Scientist: The target is a DUF2835 domain-containing protein from Halomonas, possibly just one domain of it. Our binder, an antibody Fv, faces a site made mostly of strands, with some helix and loop residues.

The target sequence is: MPTIDVVINLHYDECLAYYEGRIANVRTRSVDGRWVIFPAEAIRKVINRDGVRGIYRLRFSEQGRFISIAPLNTR

The starting antibody is: VH: QVQLQQSGAEVMKPGASVKISCKGTGYTFTFEWMEWVKQRPGHGLERIGEIFPYSGTTNYNEKFRGKATFTADKSSKTAYMQLSSLTSEDSAVYYCARLGSTLVFGLYWGQGTSVTVSS VL: DVLMTQTPLSLPVSLGDQASISCRSSQSLVDSSGDTYLEWYLQKPGQSPKLLIYKASNRYSGVPDRFSGSGSGTDFTLKISRVEAEDLGVYYCFQSFTPPLTFGGGTKLEIK

Here is the predicted structure of the unmutated complex.
């Protein structure tokens, strides 16, 4: 099952904008430099008081569908 | 706020090496890509490459492979670019630039470091 | 690599004029979600570049509303509705769509 490790750096206020603004997707950088797009619903699974900030592992199906997100290193 | 403070101007002889520093404050240094950009007098902006301080991963423009070497020190929040085997072609202003947050992409620039290579 | 071509290379204006700067990319800069990854920077004399416009049309915080960006796919325009002295300098477009990230050649906005 394919995984990609990404950096996400969203302050709590920026995360609220996703909630209020109904933004469908997030675009960020992988740790190896590639651009990665995933559903904004993933943000809700990992948000905390400080937002979503750190390194996260994304899992995708072989067809490229988003499956899950998990923190690897957060501040 | 976010600040990128670069080291001072350098006057160098051909064949020498120089190391430019860029200290990043006001953001999470380890989790943001740092870009390096060259600007010769009368020329446009030329991207040299980038480093991700958390992992030390580097990506170089092939034109600069072997010329530029990037490193980063997480504890001092400082990125470095070393330029080797200097020639007059290396005389330029060099910028570090932080790539923006996930919501807003954009480069946020340091003040620039002038390198002059005189014969 | 994505080639970014700016025109004109030099744009002489009088203060108060409208200015229009063009940028063309060699491929579409639109991602699967419909966002466009084209940015505009201004480099004033003796200064580092500063972000003006991101995602083709969004003004960065603190940028005056006389600046506007527009464009489709591969053709982009930056407009200044009434040029002021502080607007003089070199304008660069920049694509953040795909590595390697690339700049346009620049357009110098200067007084006639």
């Amino acid at each position: 099952m394919p995984t990609i490790d990404v950096v996400i750096n969203l302050h709590y206020d920026e995360c609220l904008a996703y909630y209020e603004g109904r933004i469908a997707n997030v675009r960020t950088r992988s740790v190896d430099g590639r651009w990665v797009i995933f559903p904004a619903e993933a943000i809700r699974k990992v948000i905390n008081r400080d937002g979503v900030r750190g390194i996260y592992r994304l899992r995708f199906s072989e067809q490229g569908r988003f499956i899950s997100i998990a923190p690897l290193n957060t501040r | 706020q976010v600040q990128l403070q670069q080291s001072g101007a350098e006057v160098m002889k051909p064949g020498a090496s120089v190391k430019i520093s860029c200290k990043g404050t006001g953001y999470t240094f380890t989790f943001e890509w740092m870009e390096w950009v060259k600007q010769r007098p009368g020329h446009g902006l030329e991207r040299i490459g980038e480093i991700f301080p958390y992992s030390g991963t580097t990506n170089y423009n092939e034109k600069f492979r072997g010329k530029a070497t990037f490193t980063a020190d997480k504890s001092s929040k400082t990125a470095y670019m070393q330029l080797s085997s200097l020639t007059s072609e290396d005389s330029a202003v060099y910028y570090c630039a932080r790539l923006g947050s996930t919501l807003v992409f954009g480069l946020y620039w340091g003040q620039g470091t002038s390198v002059t290579v005189s014969s | 690599d994505v080639l970014m071509t700016q025109t004109p290379l030099s744009l002489p204006v009088s203060l108060g004029d409208q200015a229009s700067i063009s940028c063309r990319s060699s491929q579409s800069l639109v991602d699967s979600s419909g966002d466009t990854y084209l940015e505009w920077y201004l480099q004033k004399p003796g200064q580092s570049p500063k972000l003006l416009i991101y995602k083709a049309s969004n003004r960065y915080s603190g940028v005056p509303d006389r600046f506007s960006g527009s464009g489709s796919g591969t053709d982009f325009t930056l407009k200044i509705s009434r040029v002021e002295a502080e607007d003089l300098g070199v304008y660069y477009c920049f694509q953040s769509f795909t590595p390697p990230l690339t700049f346009g050649g620049g357009t110098k906005l200067e007084i006639k």

How should I read the results?

Colleague: Every structure and every change in binding comes from a computational prediction, not a laboratory measurement. H: and L: mark the antibody's heavy and light chains, and residues without a prefix belong to the target. Numbering runs sequentially along each chain, not by an antibody scheme.

Scientist: What does H:Thr28 to Ala do in CDR-H1?

Colleague: Predicted affinity is about the same, so the starting design stays. The threonine hydrogen-bonds to target Arg53, which alanine hardly reaches. That bond seems to contribute little.

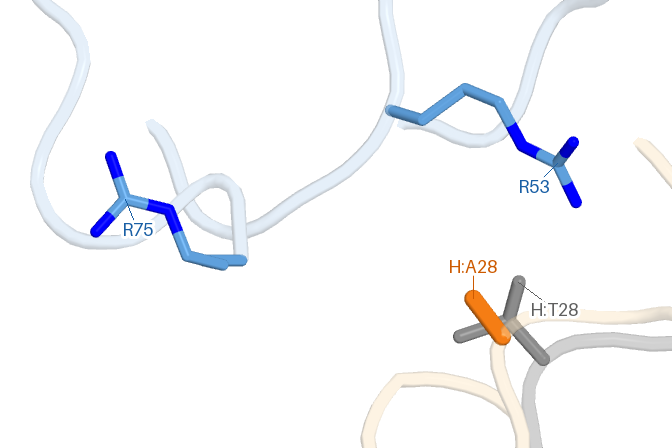
H:Thr28 to Ala beside target Arg53 and Arg75, with the old side chain gray, the new one orange and target residues blue. The close-ups each come from a single predicted structure, whose polar contacts are dashed; the discussion ignores those that don't recur across predictions.

Scientist: And H:Phe31 to Tyr in CDR-H1, together with H:Leu103 to Ile in CDR-H3?

Colleague: The predicted effect is neutral, and neither is kept. The tyrosine still lies against target Gly54 and Ile55, trading Arg75 for Val7 and Asn9. The isoleucine retains Leu10 and Glu14 while exchanging Tyr18 for Ile23. These conservative swaps may simply redistribute the packing.

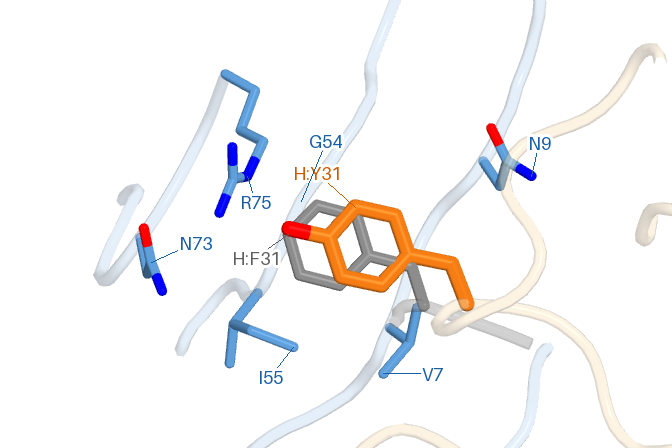
H:Phe31 to Tyr among target Val7, Asn9, Gly54, Ile55 and Arg75.

Scientist: What about H:Tyr54 to Asp in CDR-H2?

Colleague: It is predicted to bind about as tightly, and is not adopted. Tyrosine rests on target Ile55 and Asn73 and hydrogen-bonds to the latter, whereas aspartate finds no lasting partner. The bond from H:Thr28 to Arg53 and the contact of H:Leu99 with Trp35 also go. H:Phe31 picks up Asn73, which may partly compensate.

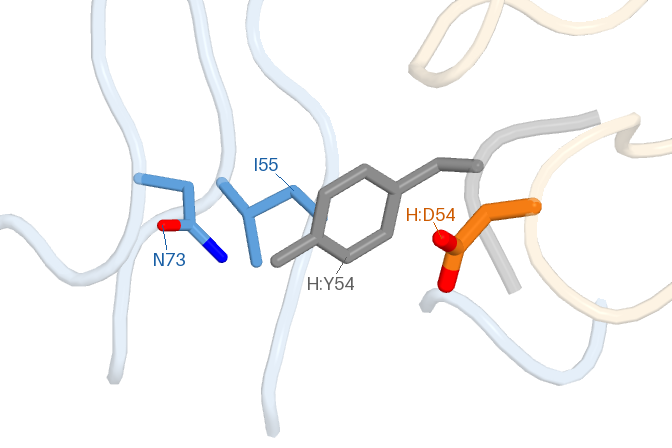
H:Tyr54 to Asp near target Ile55 and Asn73.

Scientist: How does H:Leu103 to Pro fare alongside L:Asp31 to Gly in CDR-L1?

Colleague: Predicted affinity is far lower, so both are dropped. The leucine sits against target Leu10, Glu14 and Tyr18, and the aspartate against Ile37, but the new design cannot be placed reliably. Proline might distort one loop or glycine loosen the other; their effects cannot be separated.

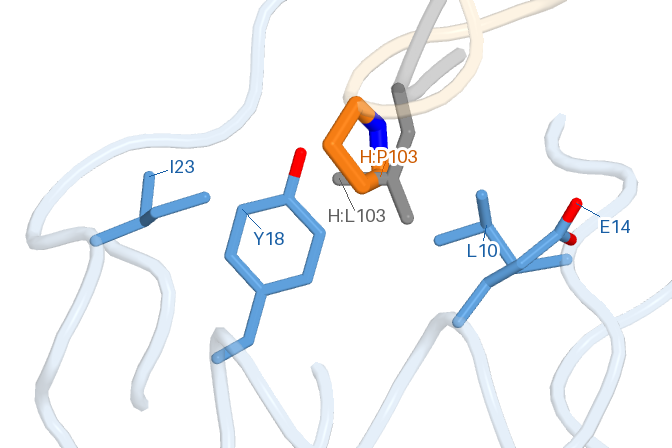
H:Leu103 to Pro with target Leu10, Glu14, Tyr18 and Ile23.

Scientist: What happens with H:Glu35 to Pro in CDR-H1?

Colleague: That design is predicted to bind more weakly and is set aside. The glutamate only grazes target Arg29, and the proline design's pose is uncertain. Proline restricts the backbone and lacks an amide hydrogen, so it may disturb the antibody's own structure.

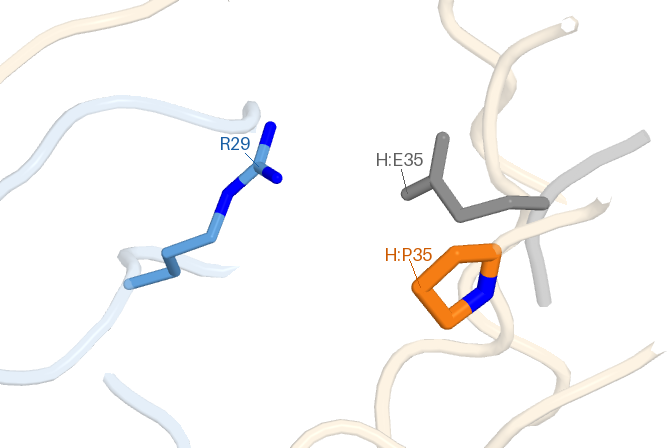
H:Glu35 to Pro near target Arg29.

Scientist: And H:Glu35 to Trp?

Colleague: Predicted affinity is essentially unchanged, so we stay with the start. Tryptophan makes no consistent target contact. Elsewhere, gains such as a hydrogen bond from L:Ser33 to Asn25 accompany loss of the H:Thr28 bond to Arg53. Glutamate thus looks replaceable, which supports a backbone explanation for proline.

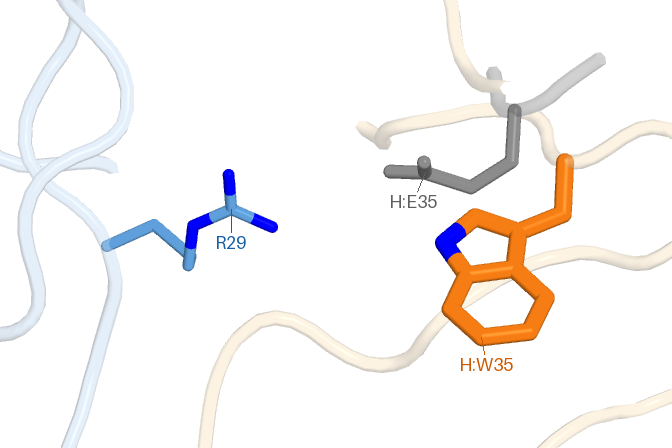
H:Glu35 to Trp near target Arg29.

Scientist: In CDR-L3, what comes of L:Pro99 to Ser?

Colleague: The predicted effect is positive, making this the best design so far. Proline leans on target Trp35, while serine only brushes Arg29, Gly33 and Trp35. The contacts don't explain the gain, though a less constrained loop might.

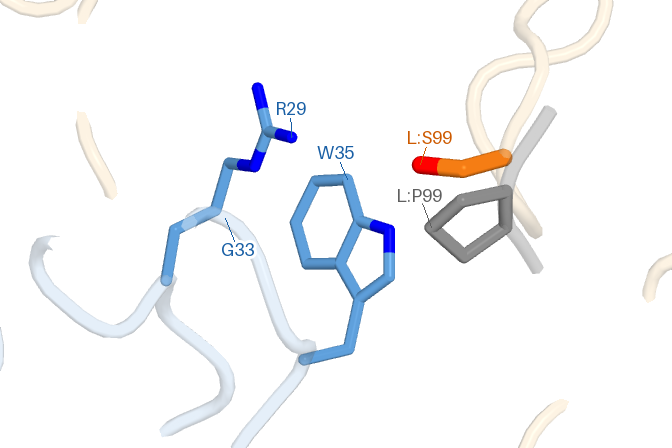
L:Pro99 to Ser beside target Arg29, Gly33 and Trp35.

Scientist: Building on that, what does H:Leu103 to Gly do?

Colleague: Predicted affinity is higher, and the swap is carried forward. In this background leucine contacts Glu14 and Tyr18 on the target's helix, whereas glycine just skims Leu10 and Glu14. Removing hydrophobic bulk or adding backbone freedom may let CDR-H3 settle better.

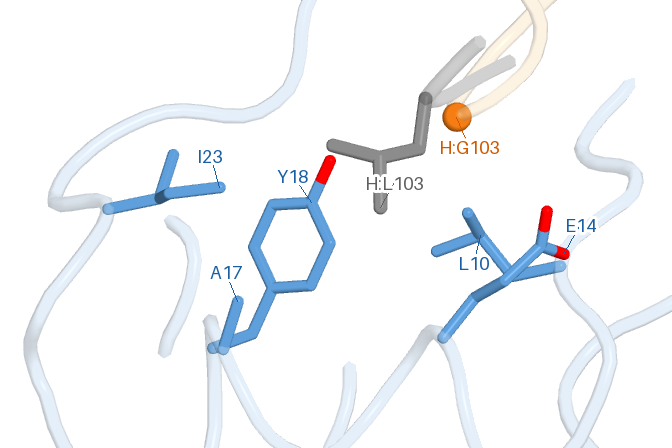
H:Leu103 to Gly with target Leu10, Glu14, Ala17, Tyr18 and Ile23.

Scientist: What if we then take H:Gly103 to Asp?

Colleague: The predicted effect is neutral, so glycine stays. Aspartate reaches further, packing against target Tyr18 and hydrogen-bonding to it, while its backbone pairs with that of Arg27. H:Ser101 and H:Thr102 gain bonds to Thr28. However, a salt bridge that H:Glu35 makes with Arg29 in the glycine design disappears. That loss, or the cost of stripping water from aspartate, may offset the gains.

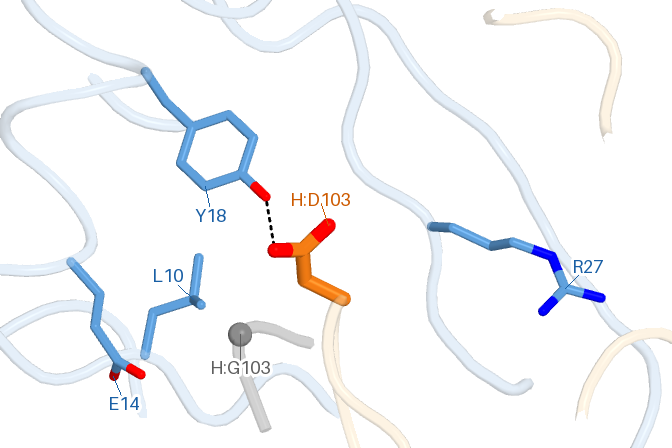
H:Gly103 to Asp among target Leu10, Glu14, Tyr18 and Arg27.

Scientist: How about H:Thr28 to Ile with H:Trp33 to Phe, both in CDR-H1?

Colleague: This design is predicted to bind more tightly and becomes the best design so far. Isoleucine packs against target Arg75, which threonine scarcely meets; arginine's carbon stem can suit a nonpolar neighbor. Phenylalanine keeps tryptophan's contacts with Arg29 and Gly33 but gives up Val31 and Asp32. Hydrogen bonds also appear from the H:Ser101 backbone to Thr28 and from L:Ser33 to Asn25. Neither swap can be credited alone.

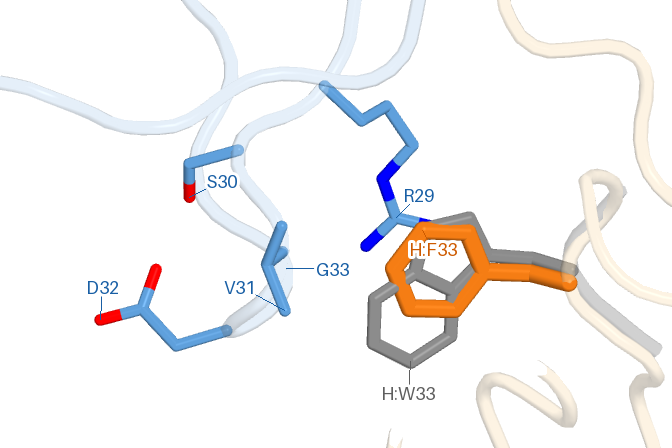
H:Trp33 to Phe beside target Arg29, Ser30, Val31, Asp32 and Gly33.

Scientist: What is the result of H:Phe52 to Asp in CDR-H2?

Colleague: The predicted effect is strongly negative, so phenylalanine remains. Its ring covers a hydrophobic patch of target Val7, Val31 and Ile55. With aspartate, no dependable binding arrangement emerges. A short, charged side chain probably cannot cover that patch and is costly to bury there.

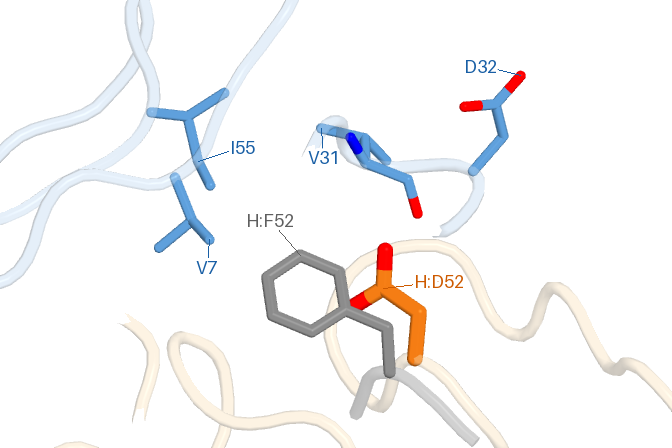
H:Phe52 to Asp, overlaid on the earlier design's pose, with target Val7, Val31, Asp32 and Ile55.

Scientist: And H:Gly100 to Met plus H:Thr102 to Gln in CDR-H3?

Colleague: Predicted affinity is lower, and the pair is discarded. Glycine lightly touches target Trp35, and methionine gains no stable partner. Glutamine preserves threonine's bond to the Asn9 backbone and its Leu10 contact, and hydrogen-bonds to Thr28 instead of packing there. H:Phe105 gains contact with Trp35, but H:Ser101 loses its backbone bond to Thr28. Either longer side chain might shift the loop.

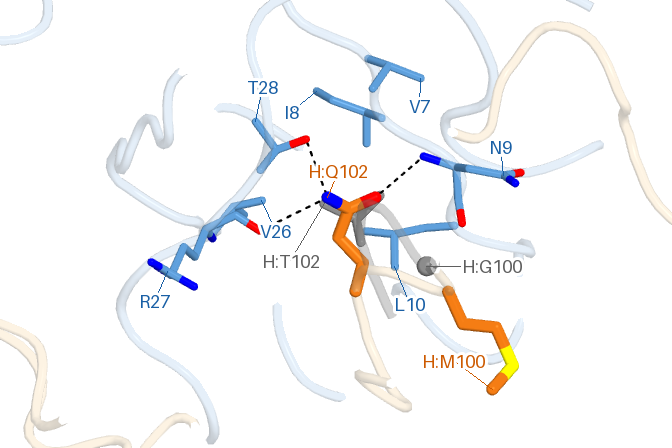
H:Gly100 to Met and H:Thr102 to Gln with target Val7, Asn9, Leu10, Arg27 and Thr28.

Scientist: What does H:Gly100 to Arg give?

Colleague: A design predicted to bind more tightly, now the best design so far. Where glycine offers almost no contact, arginine forms a salt bridge with target Glu14 and a hydrogen bond to the Asn9 backbone. H:Ser101 also pairs backbone to backbone with Arg29, although H:Glu35 and H:Leu99 lose their hold on that residue. A long, positive side chain plausibly suits this acidic spot.

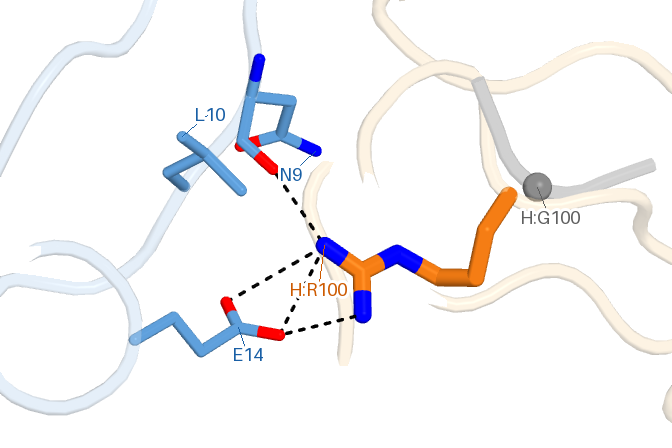
H:Gly100 to Arg near target Asn9, Leu10 and Glu14.

Scientist: With arginine in place, how does H:Thr102 to Leu fare?

Colleague: It is predicted to bind more weakly, so threonine is retained. Threonine hydrogen-bonds to target Thr28 and the Asn9 backbone while touching Leu10. Leucine packs against Leu10 and Val26 but has no hydroxyl for those bonds. The H:Ser101 bond to Thr28 and the H:Tyr54 bond to Asn73 vanish too. Hydrophobic contact apparently cannot replace this polar network.

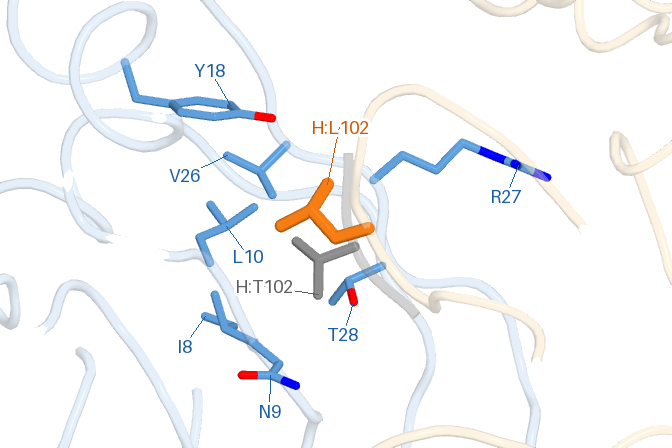
H:Thr102 to Leu among target Asn9, Leu10, Val26 and Thr28.

Scientist: What about L:Thr98 to Ser in CDR-L3?

Colleague: Predicted affinity stays about level, and the swap is not kept. Threonine is only in glancing contact with target Trp35, and serine has no regular partner, so the methyl group seems unimportant.

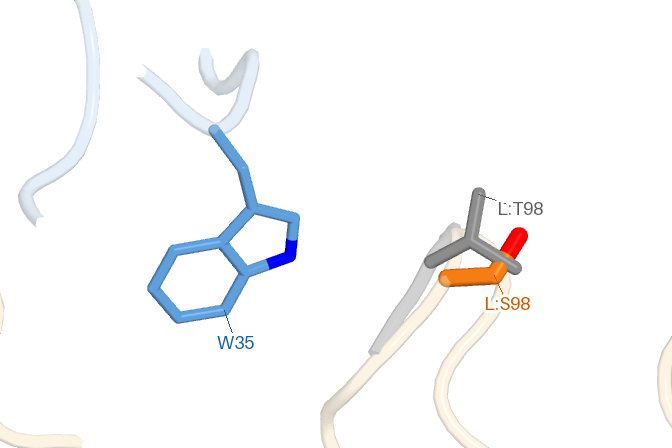
L:Thr98 to Ser near target Trp35.

Scientist: Which design is best overall?

Colleague: The one combining L:Pro99 to Ser, H:Leu103 to Gly, H:Thr28 to Ile, H:Trp33 to Phe and H:Gly100 to Arg. Its predicted affinity is far higher than the starting antibody's, and its interface is modelled with confidence.

Its sequence is: VH: QVQLQQSGAEVMKPGASVKISCKGTGYIFTFEFMEWVKQRPGHGLERIGEIFPYSGTTNYNEKFRGKATFTADKSSKTAYMQLSSLTSEDSAVYYCARLRSTGVFGLYWGQGTSVTVSS VL: DVLMTQTPLSLPVSLGDQASISCRSSQSLVDSSGDTYLEWYLQKPGQSPKLLIYKASNRYSGVPDRFSGSGSGTDFTLKISRVEAEDLGVYYCFQSFTSPLTFGGGTKLEIK

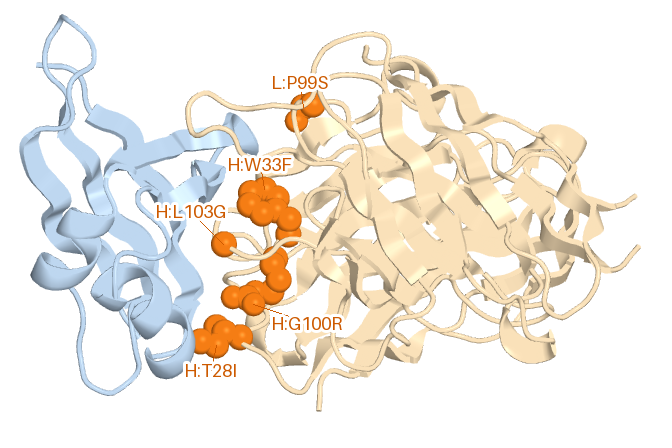
The whole final complex, with the target pale blue, the antibody pale orange and side chains that differ from the start as orange spheres.

Scientist: So what does this target want from a binder?

Colleague: The predictions favor a CDR-H3 that hydrogen-bonds along the target's strands. That means arginine at H:100 for Glu14 and the Asn9 backbone, a small hydroxyl-bearing threonine at H:102, and backbone pairing from H:Ser101 to Arg29 and from H:Gly103 to Arg27. Aspartate serves about as well as glycine at H:103.

Around that loop, they favor a hydrophobic ring at H:52 over Val7, Val31 and Ile55, serine over proline at L:99, and H:Ile28 with H:Phe33 as a pair. The H:Glu50 salt bridge to Arg29 and the contacts of H:Phe105 and L:Tyr37 with Arg27 appear in both the starting and final designs, though no swap tests them.

They argue against aspartate at H:52, leucine at H:102 or H:103, and proline at H:35. Two combinations are also best avoided: H:Pro103 with L:Gly31, and H:Met100 with H:Gln102.